A nanobody against a helical patch on a polymerase/histidinol phosphatase domain

The surface covered by the nanobody consisted of two helical stretches and a short loop, with nonpolar side chains lying among charged ones. It belonged to a polymerase/histidinol phosphatase N-terminal domain-containing protein from Gemmataceae. All structures and binding effects were computed predictions, and none was measured.

Target sequence: MKFDLHLHTSRHSPDSIMHPHELVRRAVEVGLDGIVITEHDYQWPDDELEELRALAPELVILSGIEVSGRDGDLLVYGATDATKLRRGMYWVDLCREAHAQGAATIAAHPNRWGQQFEGIYLSKHPELDGIEMLSNNMDDDLRRRAKDLRERYPQFACLGNSDGHEPEVVGIGFTEFQIPIRNNADLVRAIQGRFCEPKTRNRRATRC

Starting nanobody: EVQLVESGGGLVQAGGSLRLSCVASGITVRTSVLAWYRQPPGNERDWVATIHKDNLSYADSVKGRFTVSRDNAKNTLYLQMNSLEPEDTATYYCWDFWNDIWGQGTLVTVSS

Computed backbone of the complex, before any changes:
Amino acid sequence: MKFDLHLHTSRHSPDSIMHPHELVRRAVEVGLDGIVITEHDYQWPDDELEELRALAPELVILSGIEVSGRDGDLLVYGATDATKLRRGMYWVDLCREAHAQGAATIAAHPNRWGQQFEGIYLSKHPELDGIEMLSNNMDDDLRRRAKDLRERYPQFACLGNSDGHEPEVVGIGFTEFQIPIRNNADLVRAIQGRFCEPKTRNRRATRC
Amino acid sequence: EVQLVESGGGLVQAGGSLRLSCVASGITVRTSVLAWYRQPPGNERDWVATIHKDNLSYADSVKGRFTVSRDNAKNTLYLQMNSLEPEDTATYYCWDFWNDIWGQGTLVTVSS
Repeated sequence: MKFDLHLHTSRHSPDSIMHPHELVRRAVEVGLDGIVITEHDYQWPDDELEELRALAPELVILSGIEVSGRDGDLLVYGATDATKLRRGMYWVDLCREAHAQGAATIAAHPNRWGQQFEGIYLSKHPELDGIEMLSNNMDDDLRRRAKDLRERYPQFACLGNSDGHEPEVVGIGFTEFQIPIRNNADLVRAIQGRFCEPKTRNRRATRC
Repeated sequence: EVQLVESGGGLVQAGGSLRLSCVASGITVRTSVLAWYRQPPGNERDWVATIHKDNLSYADSVKGRFTVSRDNAKNTLYLQMNSLEPEDTATYYCWDFWNDIWGQGTLVTVSS
């Protein structure tokens, strides 16, 4: 199953120009099997997603959150109370809280904006499940450095996403899951079980 | 060219009923993804209901009171609204998902 798991909409992310309806339309057009909406510091409630699911019943539509953490941005999937995942928290505390809720934790675009990912990881030991290997907002240097991290830490789950803020980039990066994904519990199981492979619509396929 | 024209709005007392119509041209209602939205005065548009083939979906606030149906021969979508409450006061819009086309809307006012 092909998922884009890092997406922002104009409804809840101030830096996005992509209306939620445009996102759903585009996801269907590019042949995704699912999407995960990950707004800045906000997780859509499941009942709000029903509007979007009604438009495209064959598309799996889930929500997570991109938390603006002290150490960097953190993608959290499967949180049951995202209000406990506050902006400005350190990754150690975010990961502990997320795991207490049965959620999975992914470092978004590692090393972006001068983040010293490996220094943080080795000194503070955040319980990360994995890393984002590619997105539209990761240049060739960041993607190369993410590949080096995967080689050094083979325990990481590796995701491919778009970090989409506009319709044309939806699904340019995606994750191929080797098991069926129907809900957040399936998604967490697939990430933590390493049943995921980052892909691009370009020539750059990156393996987990 | 896709056009959607709503009608059937008006003033109704609380507890009353009203049926809205959306006449479509340039699309086939039977196979389209169509929805009803409503915009209360001074507020954003809220989702009401969606029809996709035989799949009907409703917002929680209208479940059991509102029913979507269609007449394929007239290429028309209906919204049957029963047990109306003052909170149902809004302009009601028909919308085509794939073409991103809105009708002009029809006003429903529910008096207490």

Residues were numbered sequentially along each chain, without an antibody numbering scheme. In the starting model, the binder's CDR3 lay against target His21, Val24, Arg25, Val28 and Leu55. CDR1 also reached target Leu55, while CDR2 met target Ala54 and Pro57. From the binder's framework, Tyr37 hydrogen-bonded to target His21 and Glu51, and Trp47 rested on target Glu50, Glu51 and Ala54. Each mutant was made from the running best, initially the starting nanobody.

The binder with F97K was predicted to bind far less avidly than the running best. Phe97, in CDR3, had rested against target Val24, Arg25 and Leu55, with a backbone hydrogen bond to Arg25. The lysine mutant could not be placed reliably, probably because a flexible, charged chain was a poor substitute for a ring on this largely nonpolar spot.

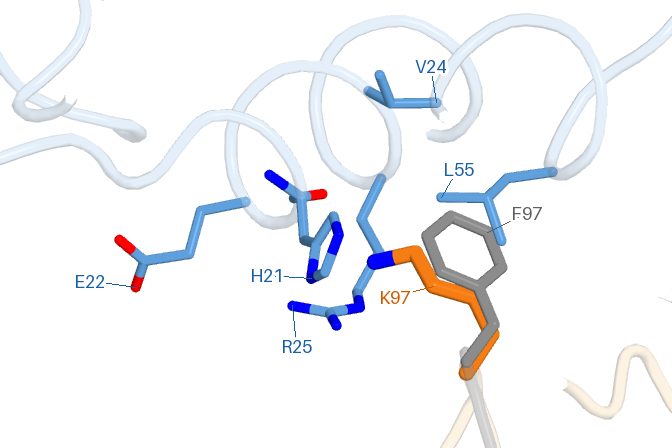
F97K laid onto the earlier pose, with the old side chain gray, the new one orange, and target residues including Val24, Arg25 and Leu55 blue. Here and below, any dashes link polar atoms that lie close in one sampled model; the text follows the consensus of the predictions, so the two can differ.

For F97T, the computed consequence for complex formation was a large loss. Again no dependable binding arrangement emerged. Threonine carried no charge, but it was presumably too short and polar to span the residues that phenylalanine had covered.

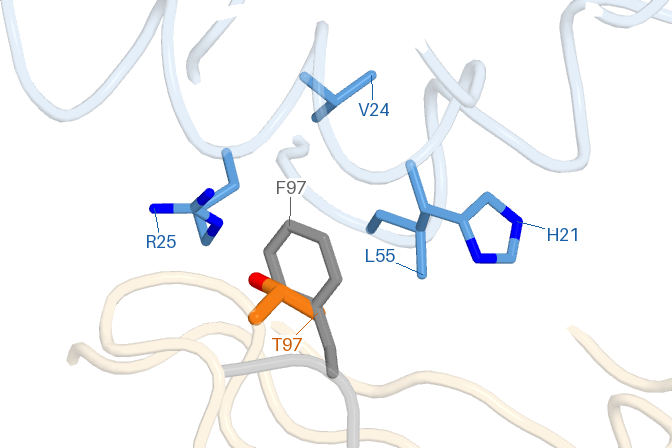
F97T beside target His21, Val24, Arg25 and Leu55.

Introducing F97Y sharply lowered predicted binding. Tyrosine kept the ring and added only a hydroxyl, yet the binder's placement became uncertain. The site apparently lacked room or a partner for that hydroxyl, and Phe97 was retained.

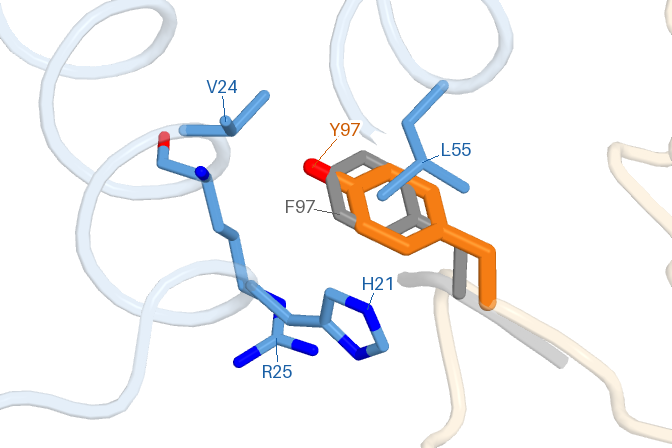
F97Y with target His21, Val24, Arg25 and Leu55.

When H52Y was compared with the running best, the predicted advantage went to the running best. In this CDR2 position, histidine and tyrosine both leaned on target Pro57. The larger ring found no new partner and may have been harder to accommodate.

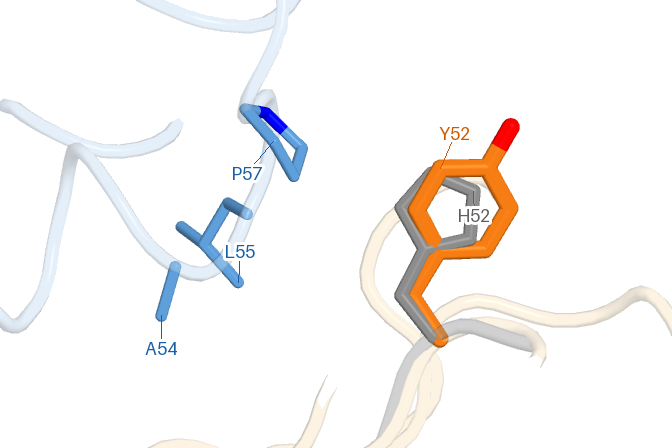
H52Y near target Ala54, Leu55 and Pro57.

N55L was flagged for a predicted gain in affinity. The binder's Asn55, in CDR2, had only grazed target Pro57, whereas leucine settled against it. A nonpolar side chain plausibly made a better neighbor for the proline's hydrocarbon ring. This mutant became the running best.

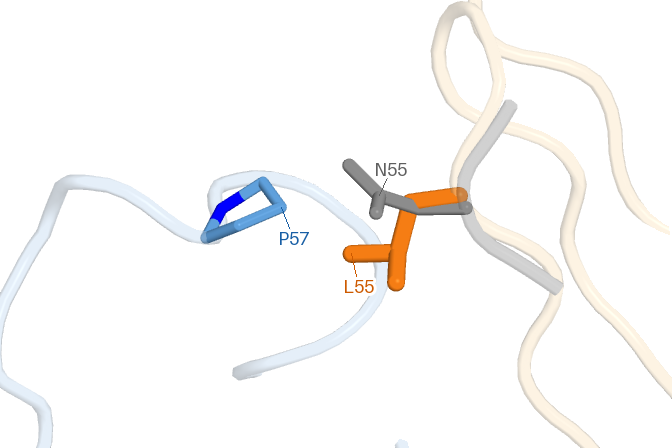
Binder mutation N55L beside target Pro57.

With H52N added, the binder was expected to bind more avidly than the running best. Asparagine exchanged histidine's contact with target Pro57 for hydrogen bonds to the backbone of target Ala54 and Leu55, while binder Trp47 lost its contact with Ala54. Backbone carbonyls at the end of a helix often lack partners, and a short amide seemed well suited to reach them. H52N was carried forward with N55L.

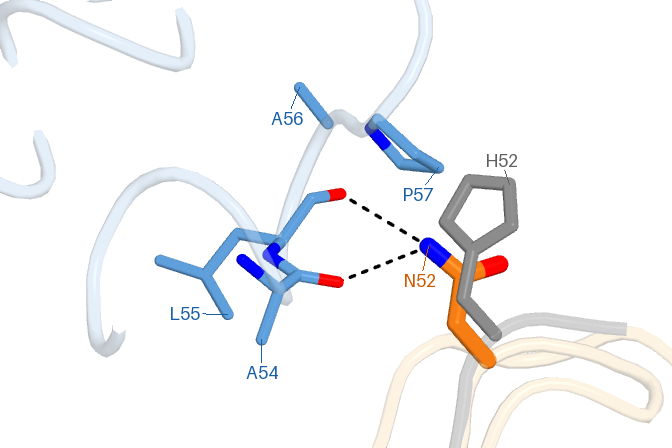
H52N alongside target Ala54, Leu55, Ala56 and Pro57.

The modelled effect of V33G on complex formation was a large loss. Val33, in CDR1, had touched target Leu55, and glycine left no lasting contact there. Binder Asn52 also lost its hydrogen bond to target Ala54. Contacts gained by binder Trp47 with target Ala54 and by Asn52 with target Pro57 evidently did not compensate, suggesting that valine both covered the leucine and helped position CDR2.

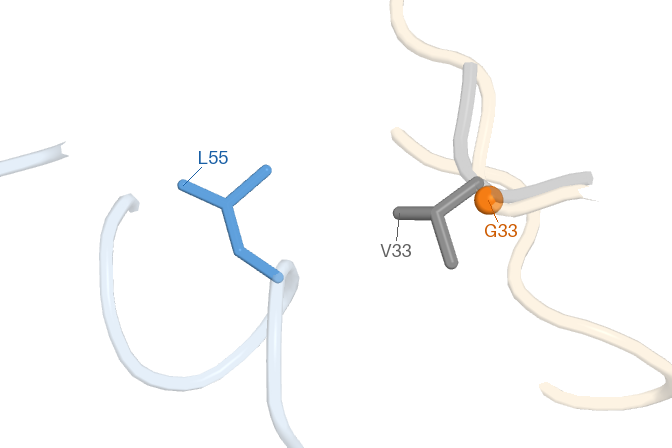
V33G next to target Leu55.

Introducing S57D greatly reduced predicted binding. The binder's Ser57, in CDR2, had merely brushed target Ala54, but the aspartate mutant had no reliable docked position. So slight a contact did not explain the loss, although repulsion from target Glu50 and Glu51 was a possible cause.

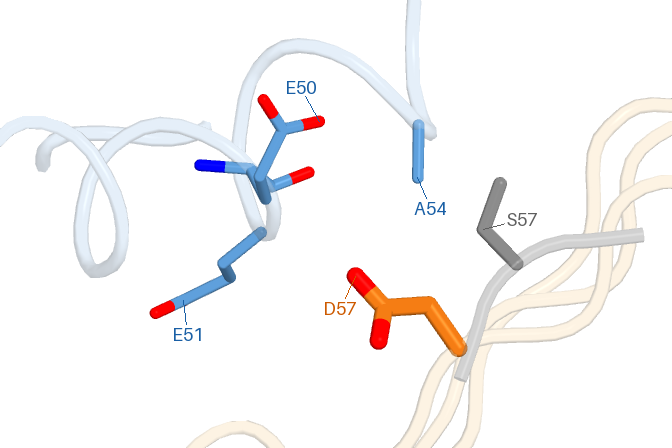
S57D near target Glu50, Glu51 and Ala54.

Between D100W and the running best, the binding prediction favored the running best. Asp100, in CDR3, had lain against target Arg25 and formed a salt bridge with it. Tryptophan instead spread over target His19, His21, Glu22 and Arg25, and the backbone hydrogen bond to Arg25 passed from binder Phe97 to Trp98. The wider coverage may have come at the cost of disturbing the loop.

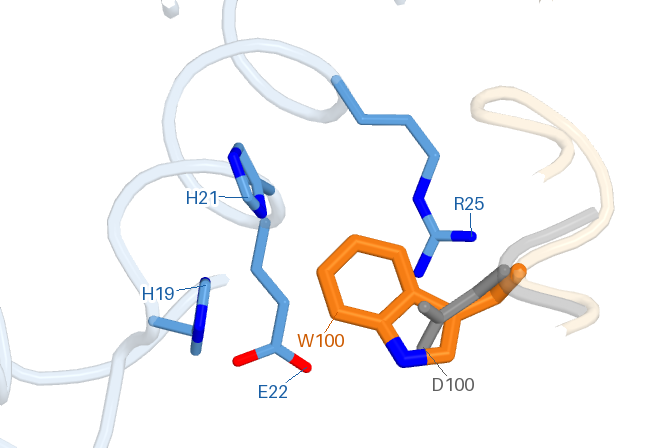
D100W with target His19, His21, Glu22 and Arg25.

W98D registered a large predicted loss of affinity. Trp98, in CDR3, had covered target Arg25 and Val28, while aspartate scarcely reached Arg25. An opposite charge near the arginine was apparently no replacement for a broad packing surface.

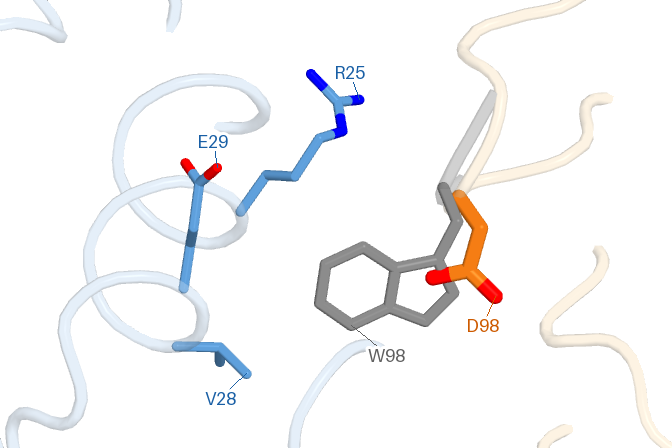
W98D beside target Arg25, Val28 and Glu29.

The binder with W98F was predicted to bind much less avidly than the running best. Phenylalanine, too, lost target Val28 and only skimmed Arg25. Together, the two mutants suggested that this position needed the reach of tryptophan's fused rings, since an aromatic ring alone was insufficient.

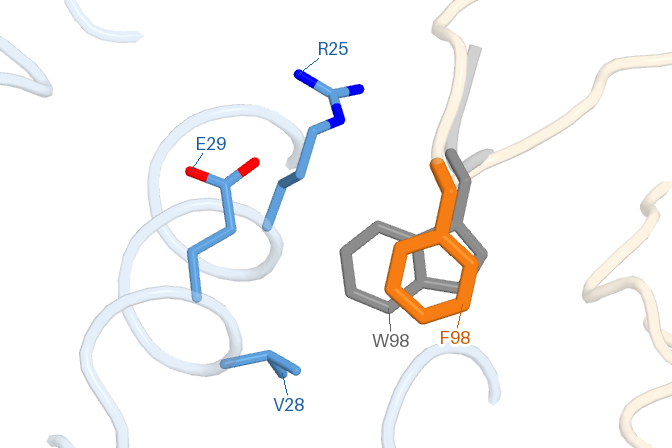
W98F with target Arg25, Val28 and Glu29.

V33I made essentially no difference to computed complex formation. Isoleucine preserved the contact with target Leu55, and binder Trp98 picked up a contact with target Glu29. The site seemed to accept an extra carbon without profiting from it, so the running best kept Val33.

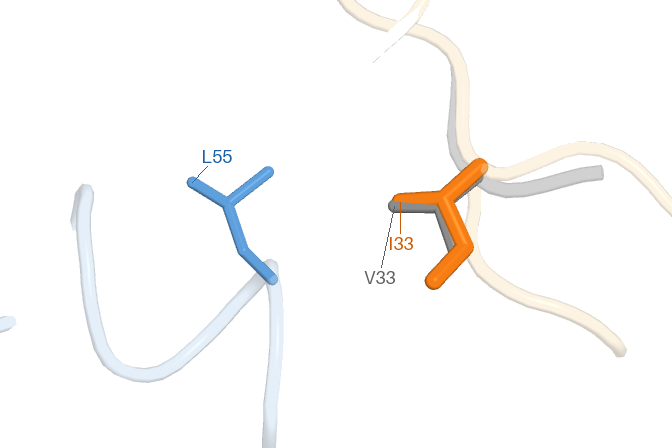
V33I next to target Leu55.

Introducing N52E/S57A/W95R/F97E lowered predicted binding drastically. The mutations replaced the binder's hydrogen-bonding Asn52, its marginal Ser57, its Phe97, and its Trp95, which had rested on target His21 and Leu55. No trustworthy arrangement of the complex remained. Placing charges over nonpolar surface was a likely cause, but the loss could not be assigned to any one mutation.

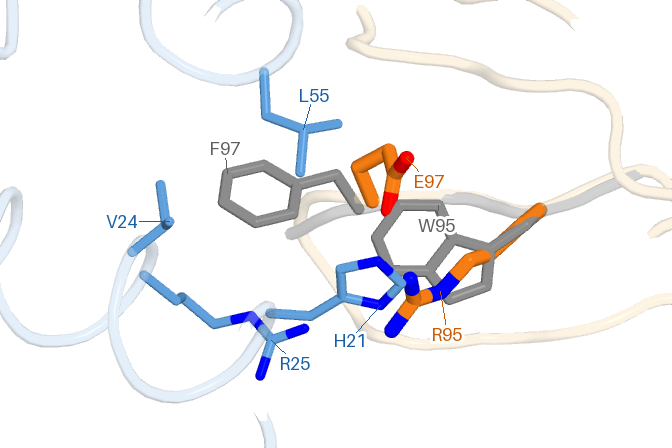
F97E and W95R laid onto the earlier pose, with target His21, Val24, Arg25 and Leu55.

D100S and the running best were roughly tied in predicted binding. Serine gave up the salt bridge and made only glancing contact with target Arg25. The bridge therefore seemed to contribute little, as is common for ion pairs exposed to water, and the earlier loss with tryptophan more likely reflected its bulk. Asp100 stayed in the running best.

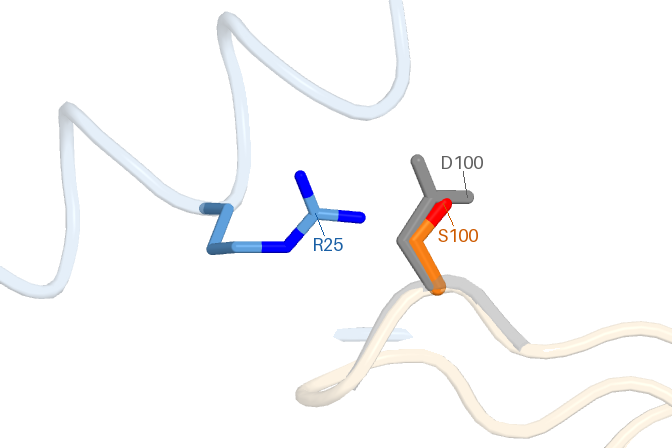
D100S beside target Arg25.

N52K was flagged for a large predicted drop in affinity. Lysine reached target Pro57 and formed a salt bridge with target Glu58, but the hydrogen bonds to the backbone of target Ala54 and Leu55 disappeared. Histidine and tyrosine had also lacked those bonds, which supported the inference that they were the source of asparagine's advantage.

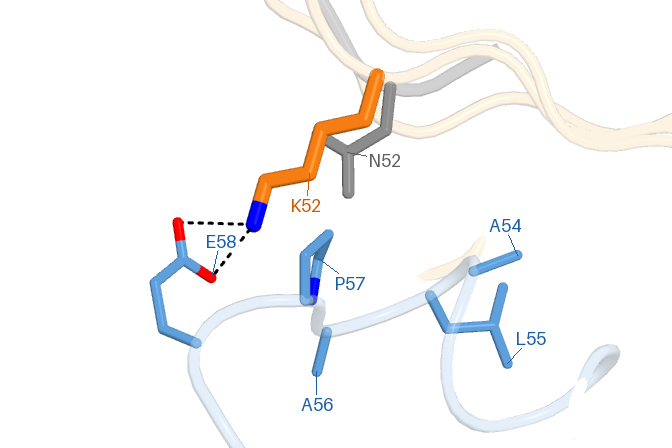
N52K alongside target Ala54, Leu55, Pro57 and Glu58.

The binder with R30S/K53G/L55N/N99R was expected to bind more avidly than the running best. Binder positions 30, 53 and 99, in CDR1, CDR2 and CDR3 respectively, had no persistent target contact before or after. L55N restored the original asparagine and its faint contact with target Pro57. The contacts thus did not explain the gain, and no single mutation could be credited. All four were carried forward.

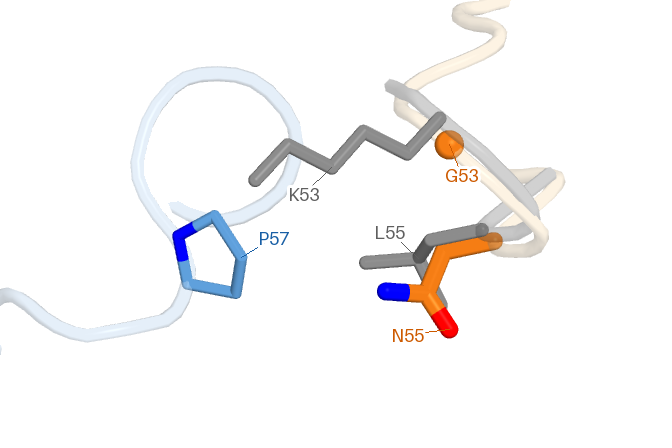
Binder mutations L55N and K53G, with target Pro57.

This mutant was the best design overall, with predicted binding far better than that of the starting nanobody. Because position 55 had reverted, its net mutations were R30S/H52N/K53G/N99R.

Final nanobody: EVQLVESGGGLVQAGGSLRLSCVASGITVSTSVLAWYRQPPGNERDWVATINGDNLSYADSVKGRFTVSRDNAKNTLYLQMNSLEPEDTATYYCWDFWRDIWGQGTLVTVSS

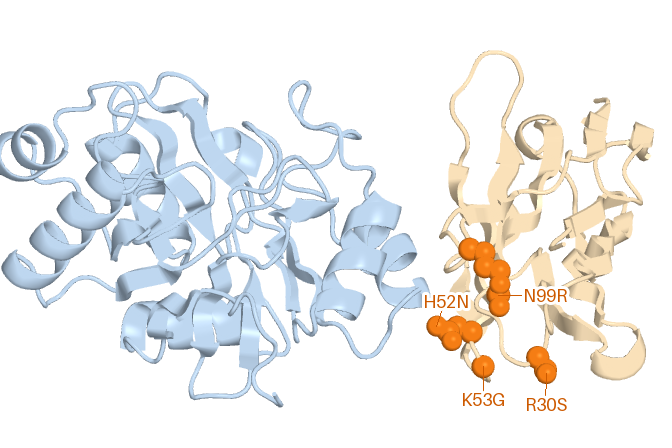
The whole final complex, with the target pale blue, the binder pale orange, and side chains that differ from the start as orange spheres.

For this target, the predictions favored an aromatic CDR3, with Phe97 against target Val24, Arg25 and Leu55, and Trp98 across target Arg25 and Val28. They also favored valine or isoleucine at binder position 33 to cover target Leu55, and asparagine at position 52 to bond with the backbone at the helix end. Binder Tyr37, Trp47, Thr50 and Trp95 completed the interface, although none was tested alone. Binder position 100 accepted a small polar side chain with or without charge, and leucine at binder position 55 helped in one background but was absent from the best design.

The predictions disfavored lysine, threonine and even tyrosine at binder position 97, smaller side chains at 33 or 98, long or bulky ones at 52, aspartate at 57 and tryptophan at 100. Closely fitted nonpolar side chains and hydrogen bonds to the target's backbone appeared to matter more for predicted binding than salt bridges or wider coverage alone.